# How a nanobody meets ferrous iron transport protein A

The starting design is a 125-residue nanobody that sits against a loop and the neighbouring strands of its target, bacterial ferrous iron transport protein A. All structures and outcomes here are computed predictions, and none has been tested in the laboratory.

Target sequence: MVIENKDLKSDSKPRTVAEMGCGECATICKLSGEHLGQNSPCIKLLELGFTPGQLVTIIAKSPFQDPVAVCVRGTVIALRKQEAECIQV

Starting nanobody: EVQLLESGGGLVQPGGSLRLSCAASGRTSSIGIMGWFRQAPGKGREFVATIWLSDGSTYYGDSVKGRFTISRDNSKNTAYLQMNSLRAEDTAVYYCAAEALRKIPDGYYPLGSYWGQGTQVTVSS

Folding the sequences together gives this model.
């Protein structure tokens, strides 16, 4: 008899590149742009090298949290906050 | 080196208006973003508004949307914050901030930030 647990609906918000601090490195888990609807940048981000399993490092970050410069695959790419929010780590 | 000079703070009644100014001087050619933060006593710094100087795009904190308007005059290296319908909870020290940017193939790289000394805004009857 398996007990179904219906009270596990309180999920924490996924961490994204937007929340990483300067110098922090993390592995990309997935890309999700559902919070942006039709303006999702996920295809662009995949083409830039932001793929699941890839390391990403924060190089520099505006105090406005926009833009943020990251290193991925040895290349420095500057992300807008909305793009960084699409990259779960 | 960039210096930011705020002006326009003061005492105002609820429902009133103030206009803050932030003039940038020095090596301003790389400044690409200007904006405002505020800090009420005993609270953390809160984002208020930002403007991208290249295209005039603006962004606002949720608590000020519809009441505050940020603008710029690039010829004077100056940003303005028009604050309307002021409330007691808008009482804070308002800090101008600027970010230097460098254009790179894949966006704008943040080079560093500059901060003003702050100007007091007090909303009290």

Residues are numbered sequentially along each chain, not by an antibody scheme. The target's loop residue F64 is surrounded by the binder's I33, F37, F47, T50, A97 and E99, while the binder's S113 and W115 lie against target P63. From CDR2, W52 and Y59 reach target R80, and CDR3 extends across the target's strands.

Mutations are always in the binder. Each variant is built on, and compared with, the best design so far, called the reference.

## CDR2 and the middle of CDR3

Y109A ranks about the same as the starting design and is not kept. The tyrosine lies on the target's strand residues A60, A69 and V76, whereas alanine only grazes target A69 and A78. The binder's I104 gains contacts with target V76 and I77, which may make up for the missing ring.

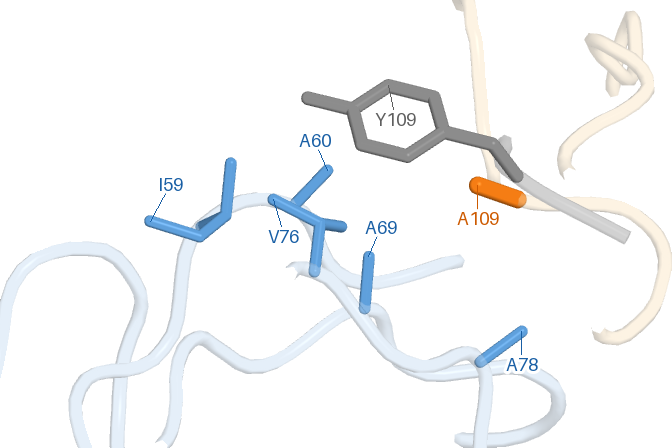
Y109A beside target A60, A69 and V76, with the old side chain in gray, the new one in orange and target residues in blue. Throughout, dashed lines are the polar contacts of just the one model drawn; the text goes by what most predictions agree on, which may be fewer bonds.

W52I is a far poorer predicted binder. The tryptophan rests against target D66, P67 and R80, and with isoleucine the nanobody has no reliable modelled placement. A flat aromatic ring suits proline and arginine neighbours, and a short, branched side chain probably cannot cover the same surface.

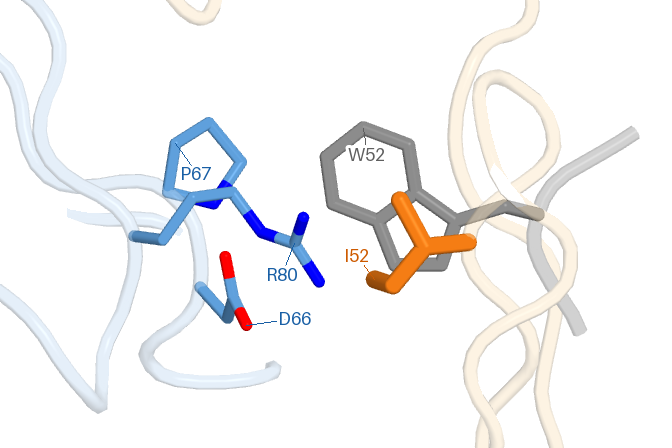
W52I with target D66, P67 and R80.

With P110D, predicted binding is much weaker. The proline fits against target A60, K61, S62 and P67, where strand meets loop, and the aspartate variant cannot be positioned with confidence. The likely costs are a charge in a close-fitting site and the loss of proline's restraint on the CDR3 backbone.

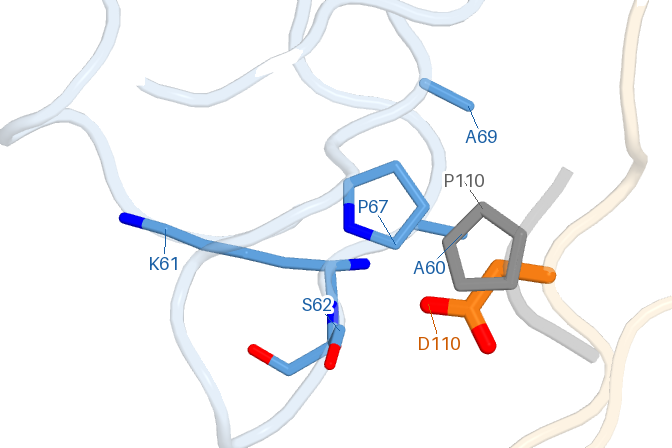
P110D laid onto the earlier design's pose, with target A60, K61, S62 and P67.

Y59G ranks higher and becomes the reference. The tyrosine hydrogen bonds to target R80, while glycine makes no lasting contact with the target. The contacts do not explain the gain, but that hydrogen bond is evidently dispensable in the model.

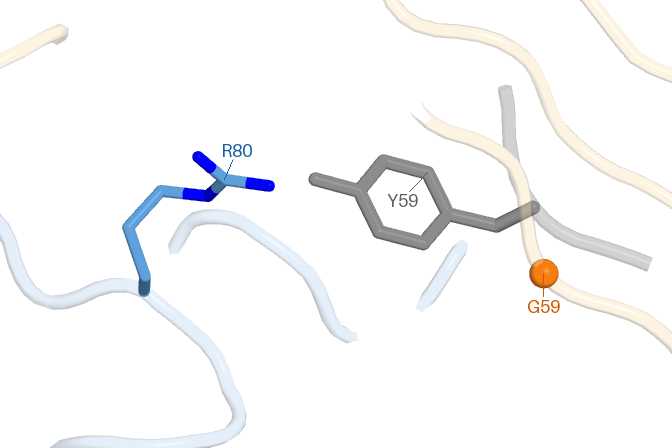
Y59G with target R80.

## CDR3 along the target's strands

Y109L makes the modelled interaction weaker. In the new reference, the tyrosine covers target I59 as well as A60, A69 and V76, but leucine merely brushes A69 and V76. Lost bulk cannot be the whole reason, since the smaller alanine was tolerated in the starting design. Leucine may fit poorly without allowing the compensation seen with alanine.

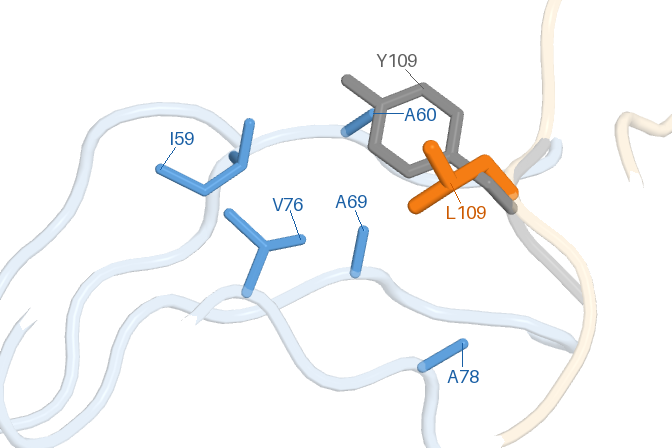
Y109L with target I59, A60, A69 and V76.

Y109H/P110G ranks far lower. The original pair spans the target's hydrophobic strand patch and the start of its loop, and the variant has no dependable pose. Histidine is more polar than tyrosine and glycine loosens the backbone, so either could contribute, though their effects cannot be separated.

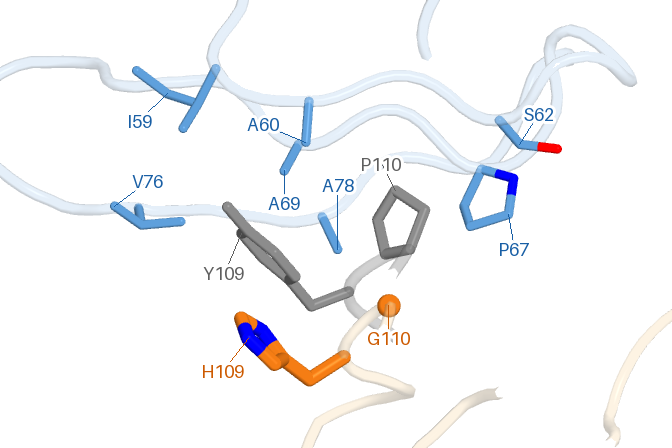
Y109H/P110G laid onto the earlier design's pose, with target A60, S62, P67, A69 and V76.

For I104Q/D106Y, predicted binding is far weaker. In the reference, I104 touches target A78, while D106 lies against target I77 and forms a backbone-to-backbone hydrogen bond with A78. The variant's placement is uncertain. A more polar residue at 104 or a bulky ring at 106 might disturb this close approach to the strand, but neither is tested alone.

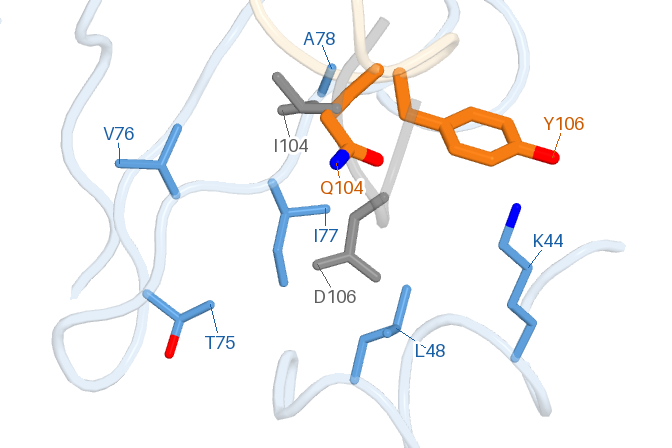
I104Q/D106Y laid onto the earlier design's pose, with target V76, I77 and A78.

## Around the target's P63 and F64

A97P leaves the ranking essentially unchanged, so the reference stands. Both alanine and proline touch target F64, suggesting that either small nonpolar residue can line this pocket. Nearby, the binder's E99 trades its contact with F64 for a hydrogen bond to target S62.

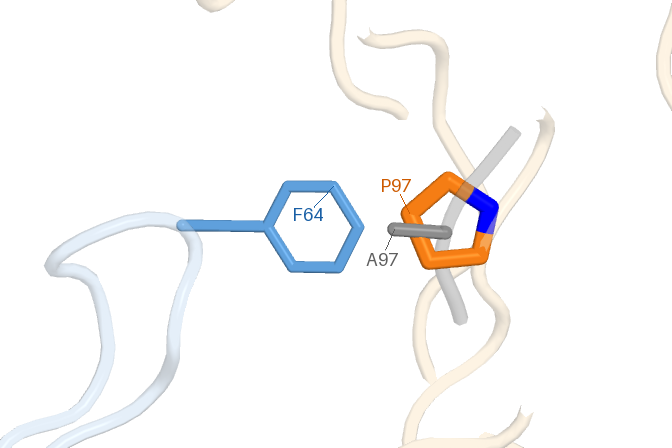
A97P with target F64.

T50L/D106S is a better predicted binder, and both mutations carry forward. Leucine, like threonine, contacts target F64, but offers the ring more nonpolar surface. Serine keeps the contact with target I77 and a hydrogen bond to the backbone of A78, while removing a charge beside these hydrophobic residues. Either change, or both, could account for the gain.

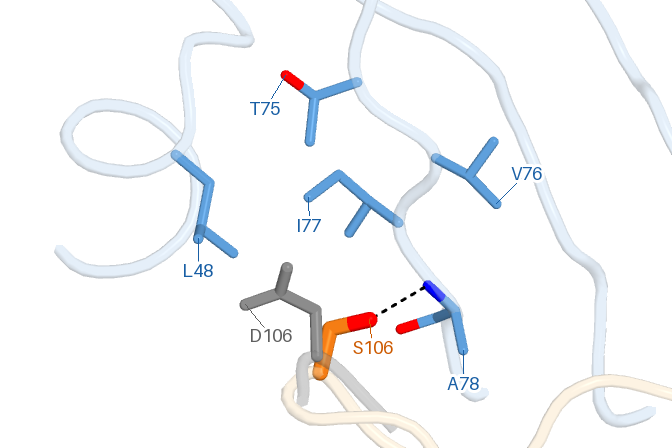
D106S with target V76, I77 and A78.

With L50E, the modelled interaction gets stronger, and this variant becomes the reference. Glutamate keeps the contact with target F64 and adds a hydrogen bond to the backbone of Q65. Elsewhere, binder F47 meets target Q65, W52 hydrogen bonds to target D66, and S57 does so to target R80, although Y109 loses touch with target I59.

Glutamate's carbon stem can lie against a ring while its tip accepts a hydrogen bond. Here the new bonds apparently outweigh placing a negative charge close to target D66.

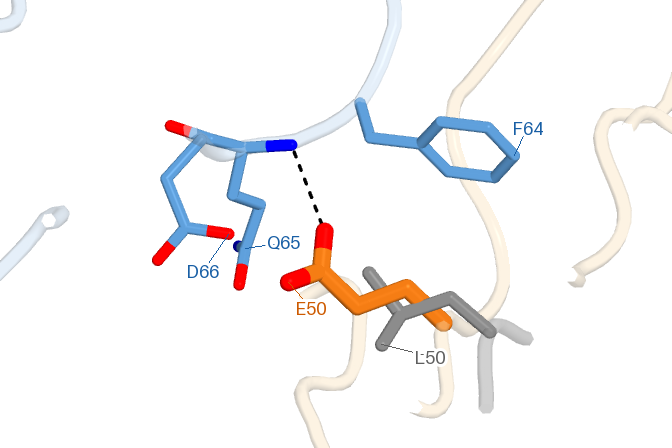
L50E with target F64, Q65 and D66.

S113T ranks level with the reference and is set aside. Serine and threonine both rest on target P63, and the extra methyl group seems neither to help nor to obstruct.

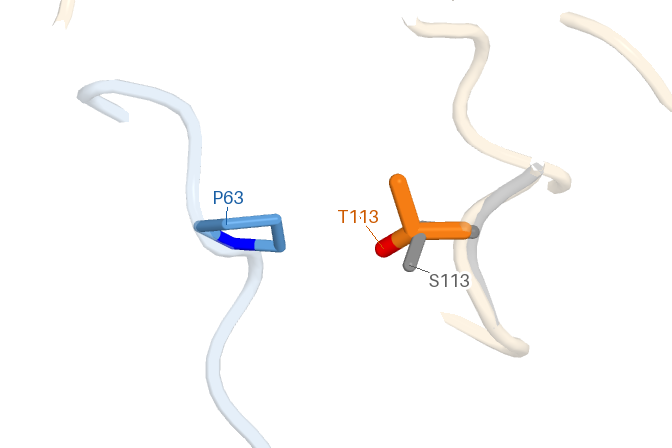
S113T with target P63.

## On either side of the target's loop

W52Y leaves predicted binding about the same, so tryptophan stays. Tyrosine preserves the hydrogen bond to target D66 and the packing against D66 and R80. It gives up target P67 but adds a hydrogen bond to R80. Set beside the isoleucine result, this suggests that position 52 needs an aromatic ring, though not necessarily tryptophan's.

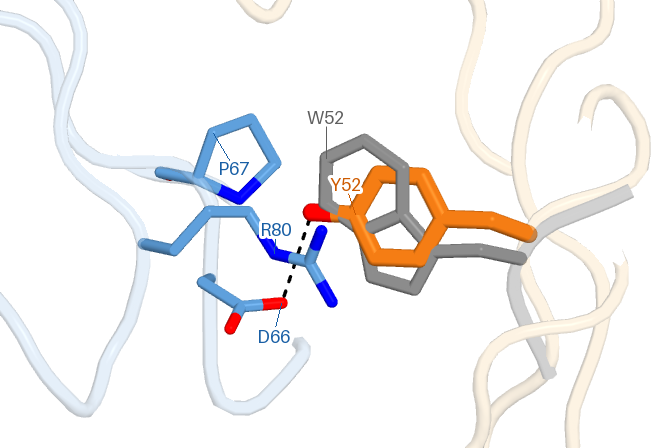
W52Y with target D66, P67 and R80.

P110R ranks much lower. Arginine still touches target K61 and S62 and reaches A78, but loses proline's contacts with A60 and P67. The disruption spreads, as binder F47, E99 and L101 lose their packing against target F64, S62 and P67, respectively. Since both charges fare badly here, proline's compact, rigid shape is probably what matters.

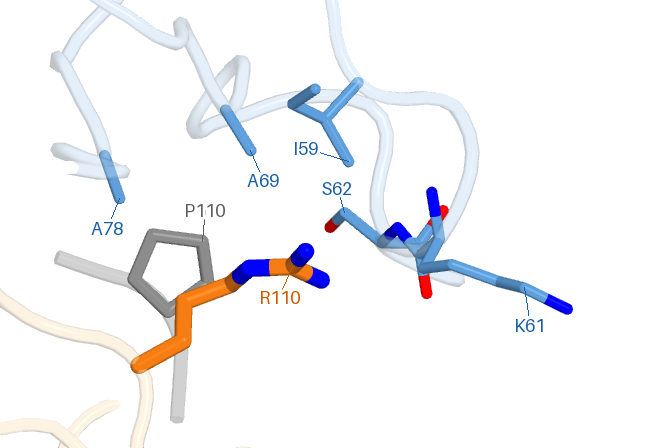
P110R with target K61, S62 and A78, the old binder laid onto the new pose.

E50F/Y109E is a much poorer predicted binder, and no trustworthy pose emerges. Phenylalanine cannot make the side-chain hydrogen bond from position 50 to target Q65, and may crowd F64. Glutamate at 109 would bring a charge to the nonpolar patch of target A60, A69 and V76. The loss cannot be assigned to one mutation.

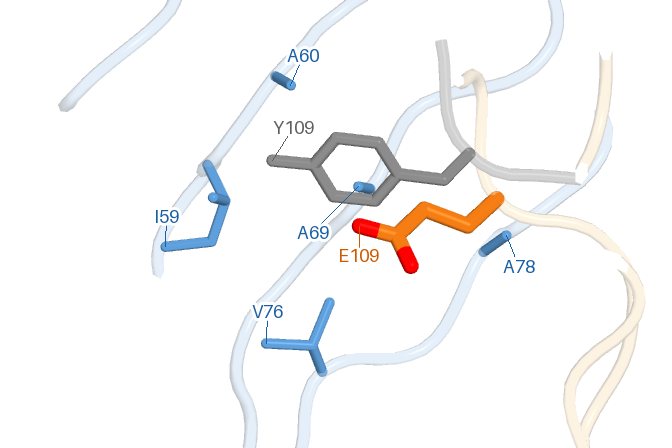
Y109E with target A60, A69 and V76.

S57P makes no clear difference to the ranking and is not adopted. The serine's hydrogen bond to target R80 disappears, and proline has no persistent target contact, while binder E50 gains packing against target Q65. As at position 59, a bond to R80 appears to be expendable.

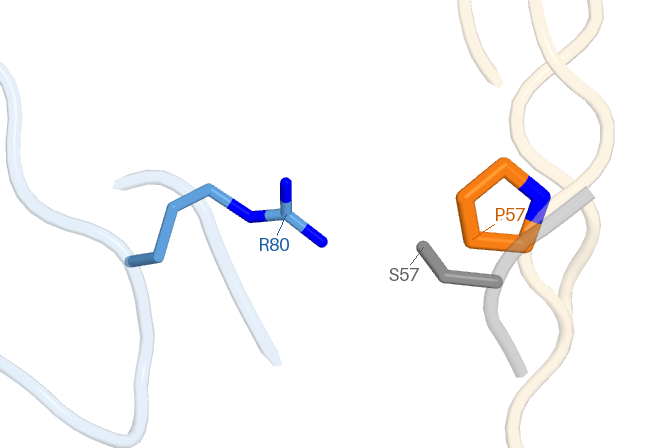
S57P with target R80.

With I33H/W52D, the modelled interaction gets far weaker. In the reference, I33 borders target F64 and W52 covers D66, P67 and R80, but the variant cannot be placed reliably. Aspartate removes the ring and would put a negative charge near D66, while histidine makes the F64 pocket more polar. The earlier results at 52 make aspartate a plausible cause, without excluding histidine.

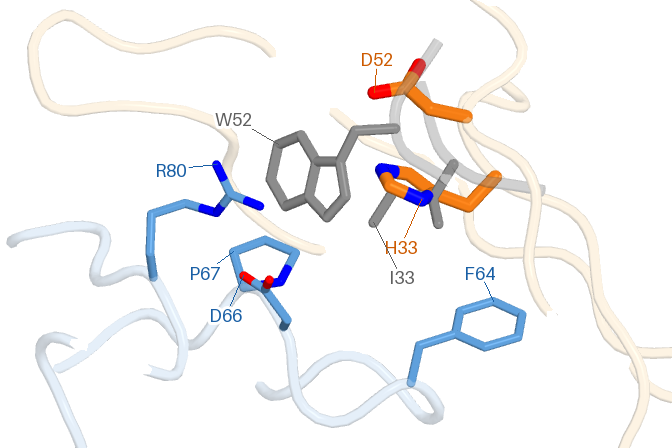
I33H/W52D laid onto the earlier design's pose, with target F64, D66, P67 and R80.

## What this target wants from a binder

The best design carries T50E/Y59G/D106S, with position 50 reached by way of leucine. It ranks far higher than the start, and its interface is predicted with confidence.

Final nanobody: EVQLLESGGGLVQPGGSLRLSCAASGRTSSIGIMGWFRQAPGKGREFVAEIWLSDGSTGYGDSVKGRFTISRDNSKNTAYLQMNSLRAEDTAVYYCAAEALRKIPSGYYPLGSYWGQGTQVTVSS

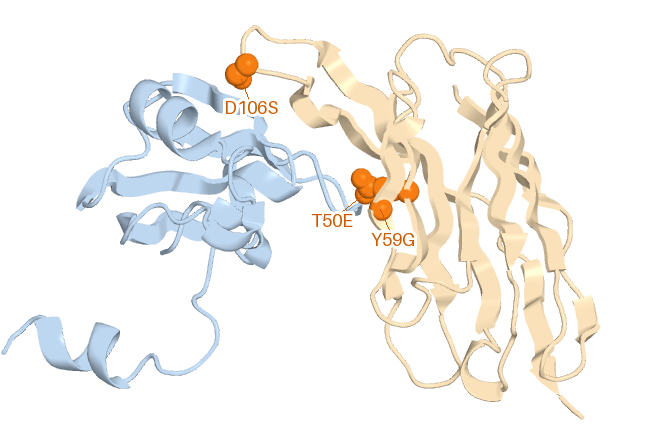
The final complex, with the target in pale blue, the binder in pale orange and the side chains that differ from the start as orange spheres.

The predictions favor a largely nonpolar pocket around target F64, lined by binder I33, F37, F47 and a small residue at 97. At its edge, glutamate at 50 both touches the ring and bonds to the target's backbone. The clearest preferences are an aromatic residue at binder position 52, facing target D66 and R80, and proline at 110, against target A60, K61, S62 and P67.

Along the target's strands, the favored design has isoleucine at 104, serine at 106 and tyrosine at 109, although serine's own contribution is unresolved and alanine at 109 was tolerated in the starting design. Glycine is preferred to tyrosine at 59, and positions 57 and 113 allow some variation.

The predictions argue against isoleucine at 52, leucine at 109 and either charge at 110. They also caution against judging a design by single bonds: hydrogen bonds to target R80 can be lost without penalty, while changes to the closely packed residues at 52 and 110 can unsettle the whole modelled interface.